The target is adrenodoxin-like protein.

Target sequence: MPKMIFVTEKGEEEVEAPNGLSIMEIAHKHMIDIEGACGGSLACATCHVIVDEDWADKLHDTSEDEEDMLDLAFNLRPTSRLGCQIIMCDELDGIKVYLPKVV

Starting binder sequence: SRERMEKLRLAMRRELYRILAENDESMSMRAILDYKATSRLIINLIRAAEHGERVARRDVEDAKRAIREFGRRYSPRMASEMKRLLEEVLREIQ

The two are predicted to dock like this:
Amino acid sequence: MPKMIFVTEKGEEEVEAPNGLSIMEIAHKHMIDIEGACGGSLACATCHVIVDEDWADKLHDTSEDEEDMLDLAFNLRPTSRLGCQIIMCDELDGIKVYLPKVV
Amino acid sequence: SRERMEKLRLAMRRELYRILAENDESMSMRAILDYKATSRLIINLIRAAEHGERVARRDVEDAKRAIREFGRRYSPRMASEMKRLLEEVLREIQ
Repeated sequence: MPKMIFVTEKGEEEVEAPNGLSIMEIAHKHMIDIEGACGGSLACATCHVIVDEDWADKLHDTSEDEEDMLDLAFNLRPTSRLGCQIIMCDELDGIKVYLPKVV
Repeated sequence: SRERMEKLRLAMRRELYRILAENDESMSMRAILDYKATSRLIINLIRAAEHGERVARRDVEDAKRAIREFGRRYSPRMASEMKRLLEEVLREIQ
């Protein structure tokens, strides 16, 4: 079972992160406080996460659509992504992301 | 060429977000929105080249003007950084 870490106001929270789920879906499954108003349809930026620098380069490149939606987010950082666009796989086992409000 | 332009777009986007992140706590919401709008003009030049389209002189001049206005209105230092990035973009898309 892959795992991942969410850095929240409470600290680091390590959770089970099944392959094939998006980071947004994993967060919702574990009651991590990430919105997701559009349900992953790339129609909002409320699933915004900041990916740890050690992990950011392991992700697929952003599409123009993700970039355009990301521009709507608050508190943007260089490794900002939309959590609905990152799909868990074995190569991402251990991935660490920050909720924007703690950065 | 398309792949090269894609990598350039991603690199420039990271740099533009880094500049914003270094300054956004001291910026008004209007300044942040104007920075994002100015940054989009720069990124759109790369997107045009990535799509195989001719980069129009007017679009280059619009980006230059927006950077100058941002510097006049908000921050000469941030405008200087954006100008450096634009100059690199213009060298790479030729």

All structures here were modeled, so read every effect on binding as a prediction rather than a measurement.

The first design combined K7N, L10Y and A21W in the binder's first helix with R40T in its second, and predicted affinity was essentially unchanged. Tyr10 hydrogen-bonded to the target's Ala56 backbone, and Trp21 lay against its Arg77 and Pro78. These gains may have offset lost salt bridges, including those from binder Lys7 to target Asp61 and from binder Arg40 to target Asp68 and Asp71. The starting sequence was kept.

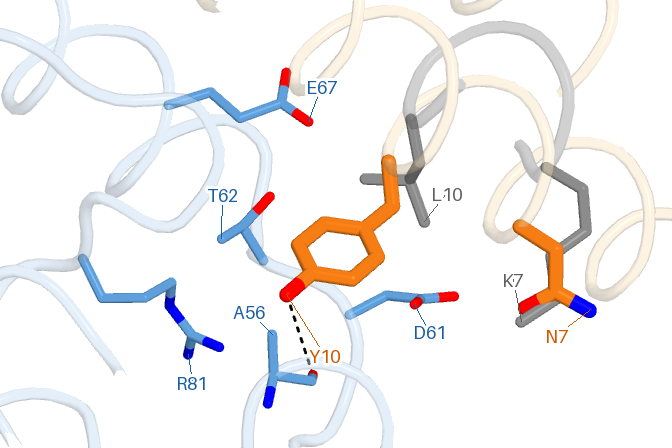
L10Y and K7N near target Ala56, Asp61 and Thr62, with old side chains gray, new ones orange and target residues blue. Throughout, dashed lines are the polar contacts of just the one model drawn; a bond that most other predictions lack is treated as absent in the text.

Pairing K7T with R47V was predicted to impair binding severely. The binder's Lys7 had formed a salt bridge with target Asp61, and its Arg47, on the second helix, with Glu67 and Asp68. With both positive charges gone, the model could not place the binder reliably on this acidic surface.

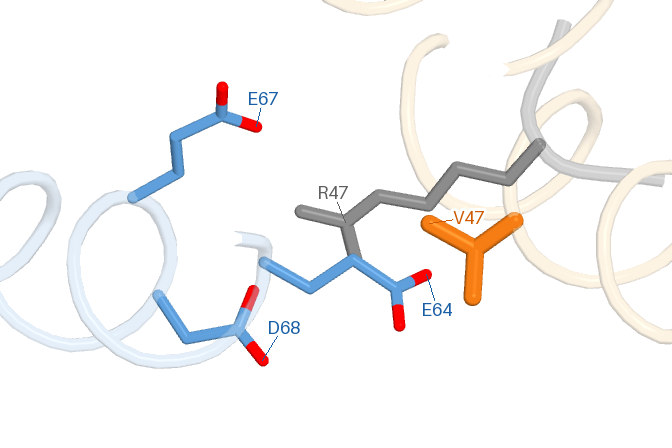
R47V beside target Glu64, Glu67 and Asp68.

K7N, Y17F, A21D and H51R together were strongly disfavored by the calculation. Phenylalanine lacks the hydroxyl through which binder Tyr17 had hydrogen-bonded to target Asp71, but with four replacements and no dependable structure, the cause remained open.

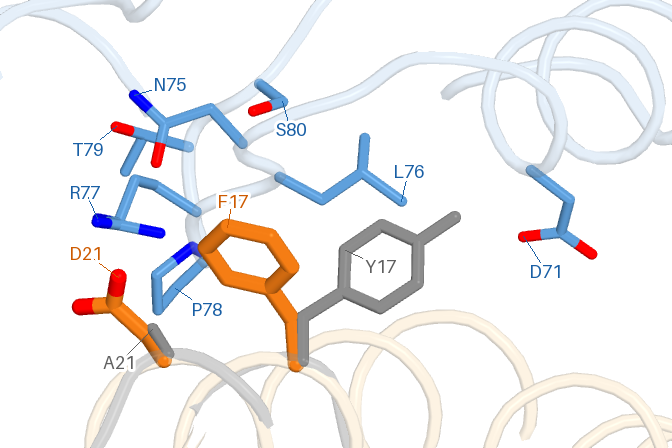
Y17F and A21D overlaid on the earlier pose, near target Asp71, Leu76 and Arg77.

With R14F, Y17W, R18I and R47K, predicted affinity fell sharply. The set removed the charge that binder Arg14 had paired with target Asp57 and reshaped three other contacting side chains. The resulting complex was too uncertain to single out any of them.

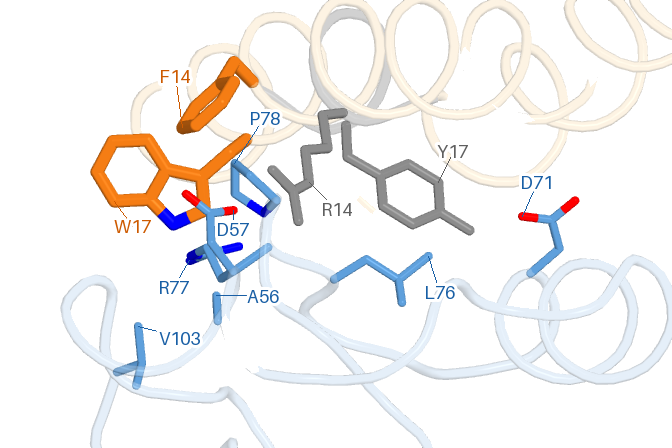
Y17W and R14F overlaid on the earlier pose, near target Asp57, Asp71 and Pro78.

R47Q, made alone, was predicted to be highly damaging. No clear binding arrangement emerged. Glutamine can donate hydrogen bonds but carries no charge, which suggests that arginine's salt bridges to target Glu67 and Asp68 were central.

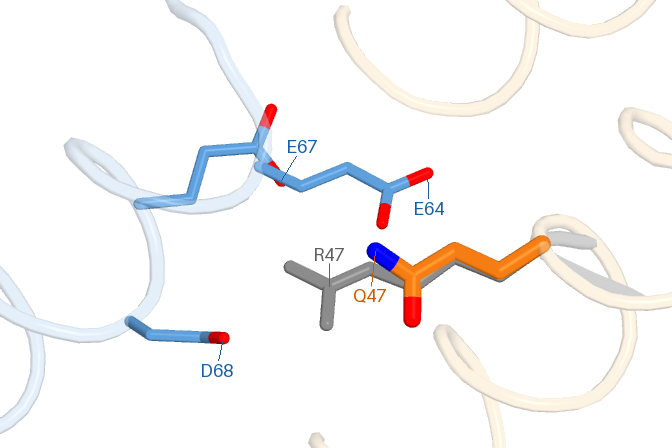
R47Q overlaid on the earlier pose, facing target Glu64, Glu67 and Asp68.

At the same position, R47H also lowered predicted affinity steeply and left the binder's placement in doubt. Shorter and mostly uncharged, histidine probably could not both lie along target Glu64 and bridge the neighboring carboxylates as arginine had.

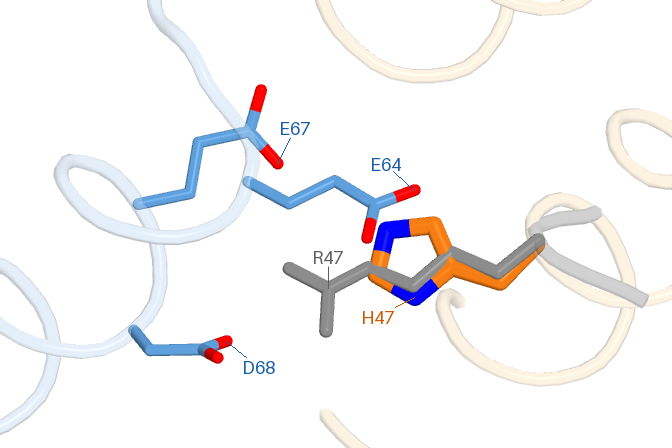
R47H with target Glu64, Glu67 and Asp68.

The design carrying R13H and R40N was predicted to be strongly deleterious. It gave up an arginine from each binder helix: Arg13 had paired with target Glu67, and Arg40 with target Asp68 and Asp71. Weaker charge complementarity is a plausible cause, though no trustworthy structure emerged to show it.

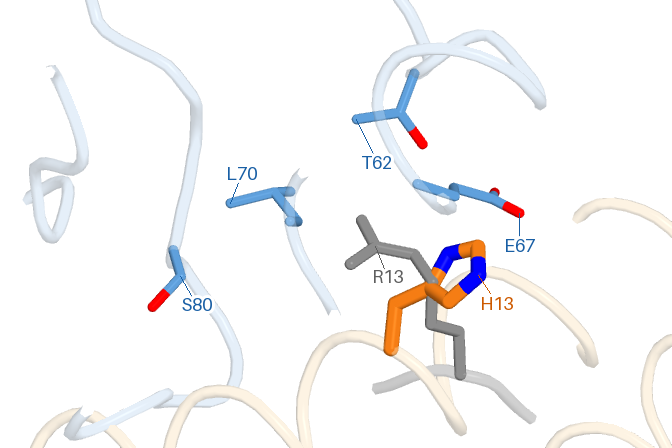
R13H overlaid on the earlier pose, near target Thr62 and Glu67.

E6S, in the first helix, was predicted to improve binding greatly. The binder's Glu6 had held a negative charge close to target Asp61, whereas serine offered that residue a hydrogen bond, so relief of repulsion is a likely explanation. Binder Arg9 also gained a hydrogen bond to the target's Thr62 backbone, and Tyr17 settled against target Leu70. This became the best design so far.

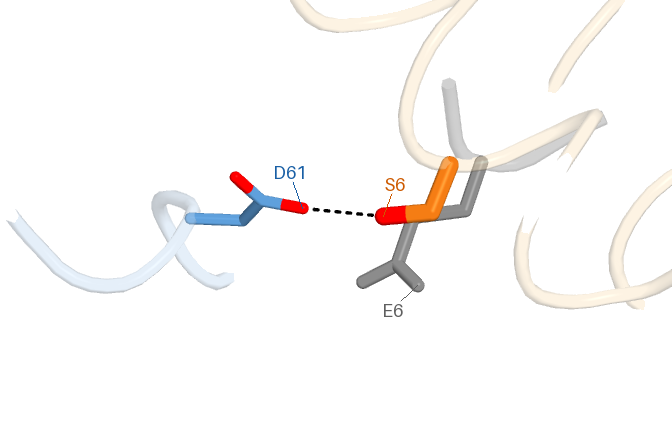
E6S beside target Asp61.

On that background, Y17E made predicted affinity fall steeply, and the modeled complex became unreliable. From the first helix, the tyrosine had rested against target Leu70, Leu76 and Arg77 while hydrogen-bonding to Asp71. Glutamate would be expected to lose much of that packing and bring a like charge near the aspartate.

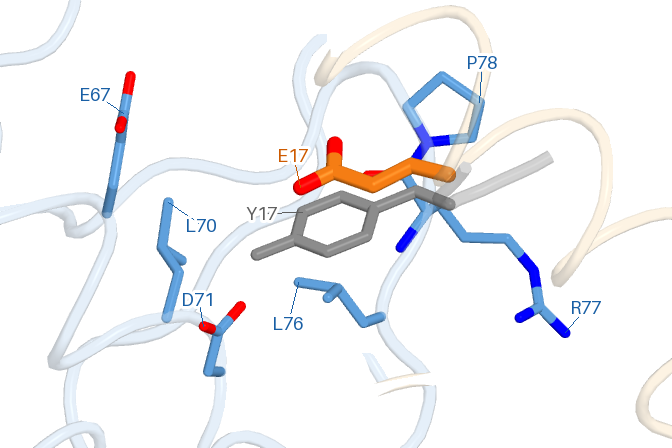
Y17E among target Leu70, Asp71, Leu76 and Arg77.

L8F, R30E, H51R and A56S were together predicted to impair binding. Only binder position 51, in the second helix, touched the target consistently, trading a hydrogen bond with Glu64 for a salt bridge. Elsewhere, binder Tyr17 shifted from target Leu70 toward Pro78, while binder Arg13 lost a hydrogen bond to target Thr62 and paired with Asp71. These mixed changes did not identify a cause.

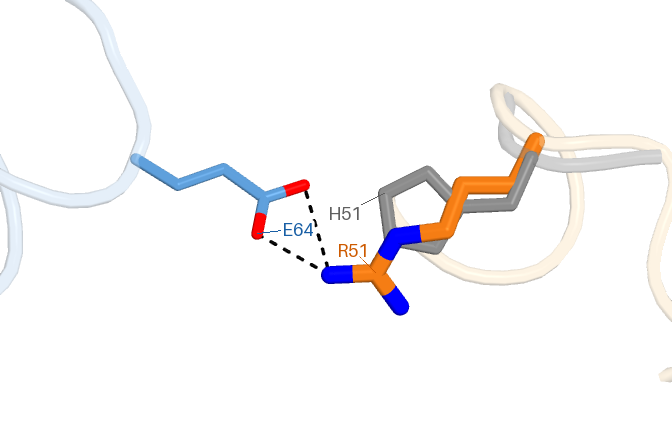
H51R facing target Glu64.

L10I was predicted to be neutral. Leucine at this first-helix position had only grazed target Asp61 and Thr62. Isoleucine fitted more closely against Asp61, but binder Arg13 lost its hydrogen bond to Thr62, perhaps canceling the gain. Leucine stayed.

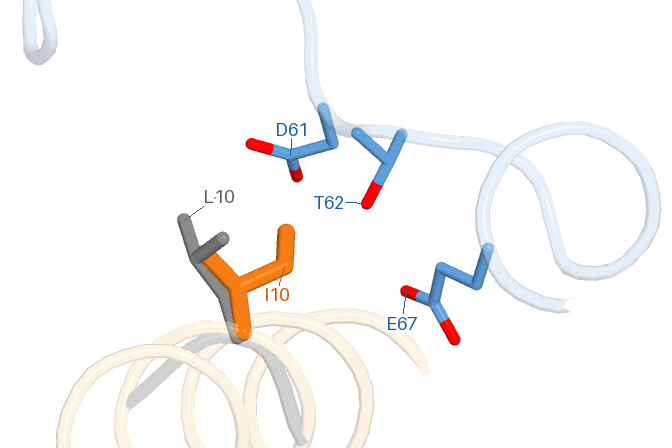
L10I near target Asp61, Thr62 and Glu67.

H51N was disfavored by the calculation. Histidine had hydrogen-bonded to target Glu64, which the shorter asparagine scarcely reached. Binder Arg47 also lost its hydrogen bond to that residue's backbone, suggesting a looser hold on this part of the target.

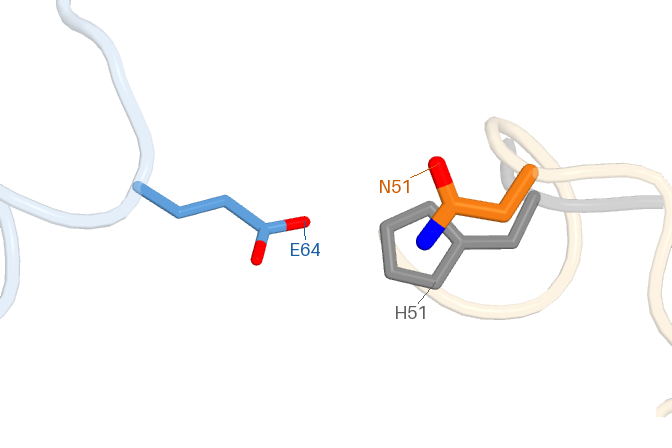
H51N beside target Glu64.

With I43M and E50I, both in the second helix, predicted affinity rose. Binder Glu50 had sat near the like charge of target Glu64, and isoleucine removed that charge while making little contact. Position 43 only brushed target Glu67, before and after. Reduced repulsion may have helped, but neither replacement was tested alone. Both joined Ser6 in the best design so far.

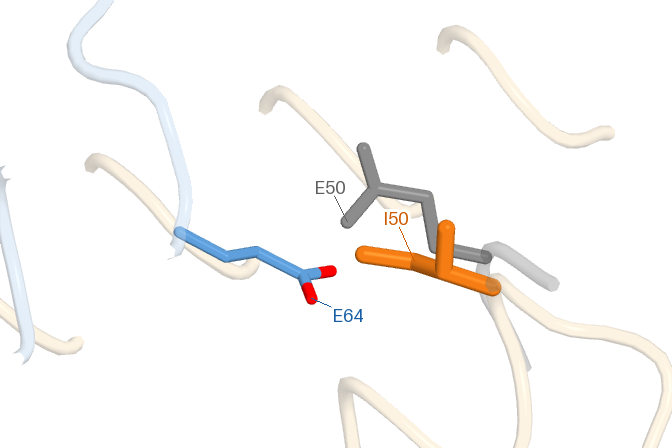
E50I near target Glu64.

R9P was predicted to be severely damaging. Binder Arg9 had formed a salt bridge with target Glu67, lain against Glu64 and hydrogen-bonded to the Thr62 backbone. Proline kept only a glancing contact with Glu67 and, lacking a backbone amide hydrogen, may also have disturbed the first helix.

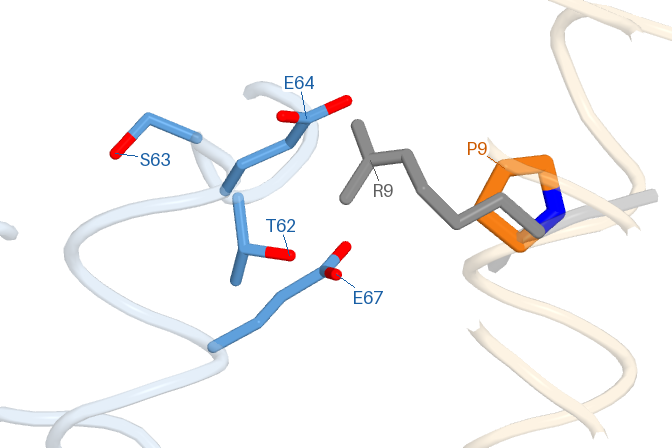
R9P near target Thr62, Glu64 and Glu67.

S26R with H51R was predicted to be tolerated, with no clear change. Binder position 26, in a loop, had no lasting contact with the target either way. Arg51 again swapped histidine's hydrogen bond to target Glu64 for a salt bridge, apparently to little effect. Neither replacement was kept.

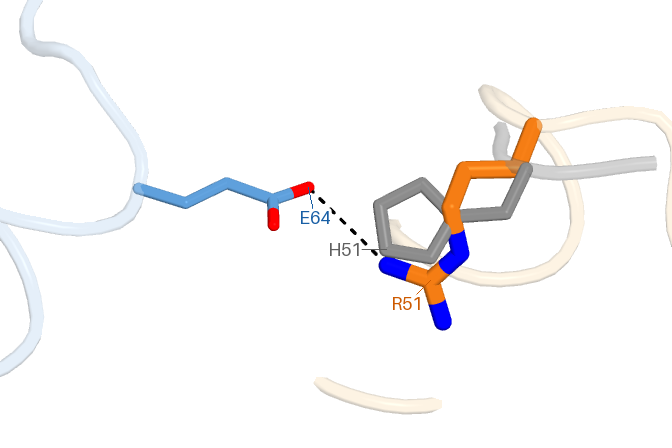
H51R alongside target Glu64.

For L10K, A21L, K36T and R47K, the calculation gave a large drop in affinity and no reliable arrangement. Threonine is probably too short to reach the backbone of target Asp71 and Ala73 as binder Lys36 had from the second helix. Lysine at binder position 47 keeps the charge but lacks arginine's broad hydrogen-bonding group. Any of the four replacements could have contributed.

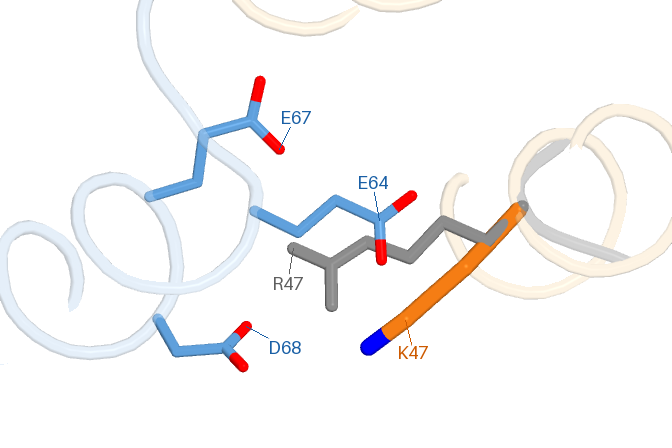
R47K overlaid on the earlier pose, near target Glu64, Glu67 and Asp68.

Combining L10Q with M43Q was predicted to be highly deleterious. Binder Gln10 made more contact than leucine had, resting on target Asp61 and hydrogen-bonding to Thr62, while position 43 remained at the fringe of target Glu67. Binder Tyr17 lost its packing against target Leu70, but the contacts did not readily explain so large a fall.

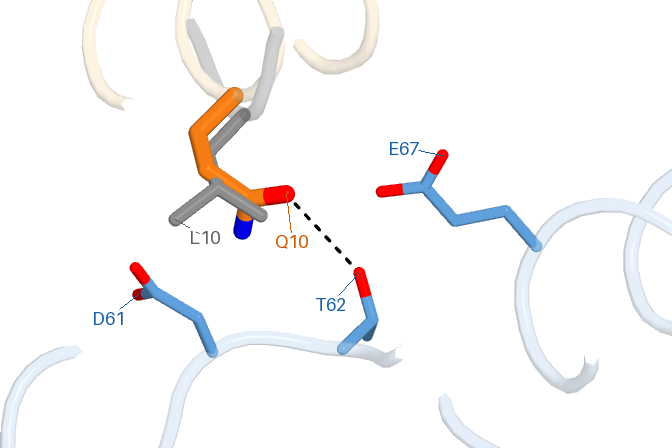
L10Q near target Asp61, Thr62 and Glu67.

Combining S6R, L10Q, D24E and I50E was predicted to be advantageous. Binder Ser6 no longer held a steady contact, whereas arginine formed a salt bridge with target Asp61. In place of leucine's light touch, binder Gln10 hydrogen-bonded to target Thr62 and Glu67. Glu24, in a binder loop, preserved aspartate's salt bridge to target Arg77, and Glu50 brought back the like charge near target Glu64. The new polar contacts may have outweighed that repulsion, and all four replacements were kept.

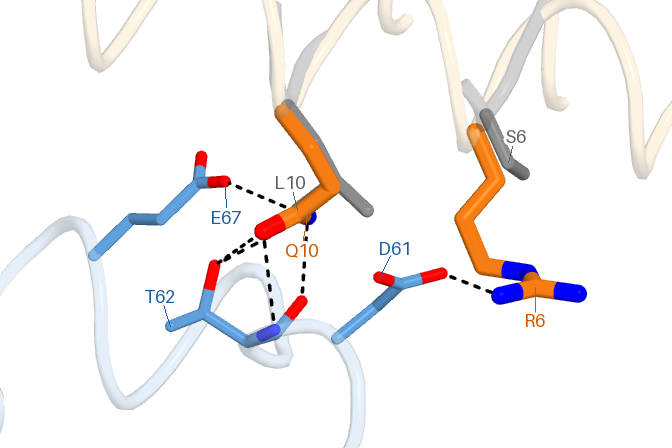
L10Q and S6R near target Asp61, Thr62 and Glu67.

That design was the best overall, with a confidently modeled interface and predicted affinity far above that of the start. It differed from the starting binder by E6R, L10Q, D24E and I43M.

Final binder sequence: SRERMRKLRQAMRRELYRILAENEESMSMRAILDYKATSRLIMNLIRAAEHGERVARRDVEDAKRAIREFGRRYSPRMASEMKRLLEEVLREIQ

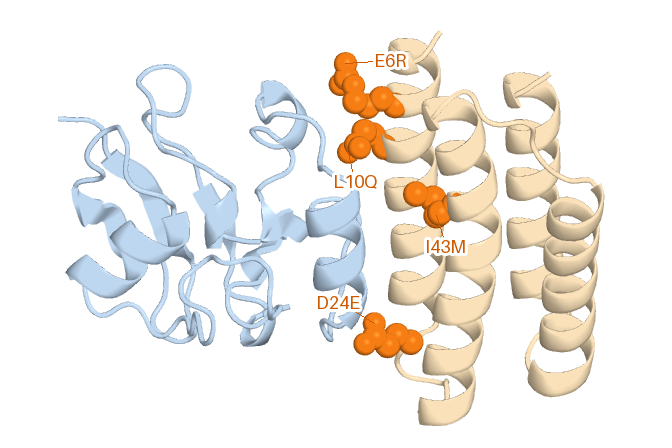
The whole final complex, with the target pale blue, the binder pale orange and the side chains that differ from the start as orange spheres.

Against this target, the predictions favor positive side chains along the acidic surface. Binder Arg47, bridging target Glu67 and Asp68, has the clearest support, and Arg9 and Arg13 also converge on Glu67. Binder Arg6 and Lys7 meet target Asp61, and binder Arg14 meets target Asp57. The target's Arg77 reverses the pattern, pairing with an acidic side chain at binder position 24.

Beyond charge, the calculations favor tyrosine at binder position 17, with its ring against target Leu70, Leu76 and Arg77 and a hydrogen bond to Asp71. Binder Lys36 reaches the nearby target backbone, and position 51 appears to need a hydrogen-bond donor long enough to reach target Glu64. Position 10 seems more permissive, although glutamine there appeared in both a favored and a disfavored design. The predictions argue against glutamate at binder positions 6 and 17, proline at 9, asparagine at 51 and giving up the arginine at 47.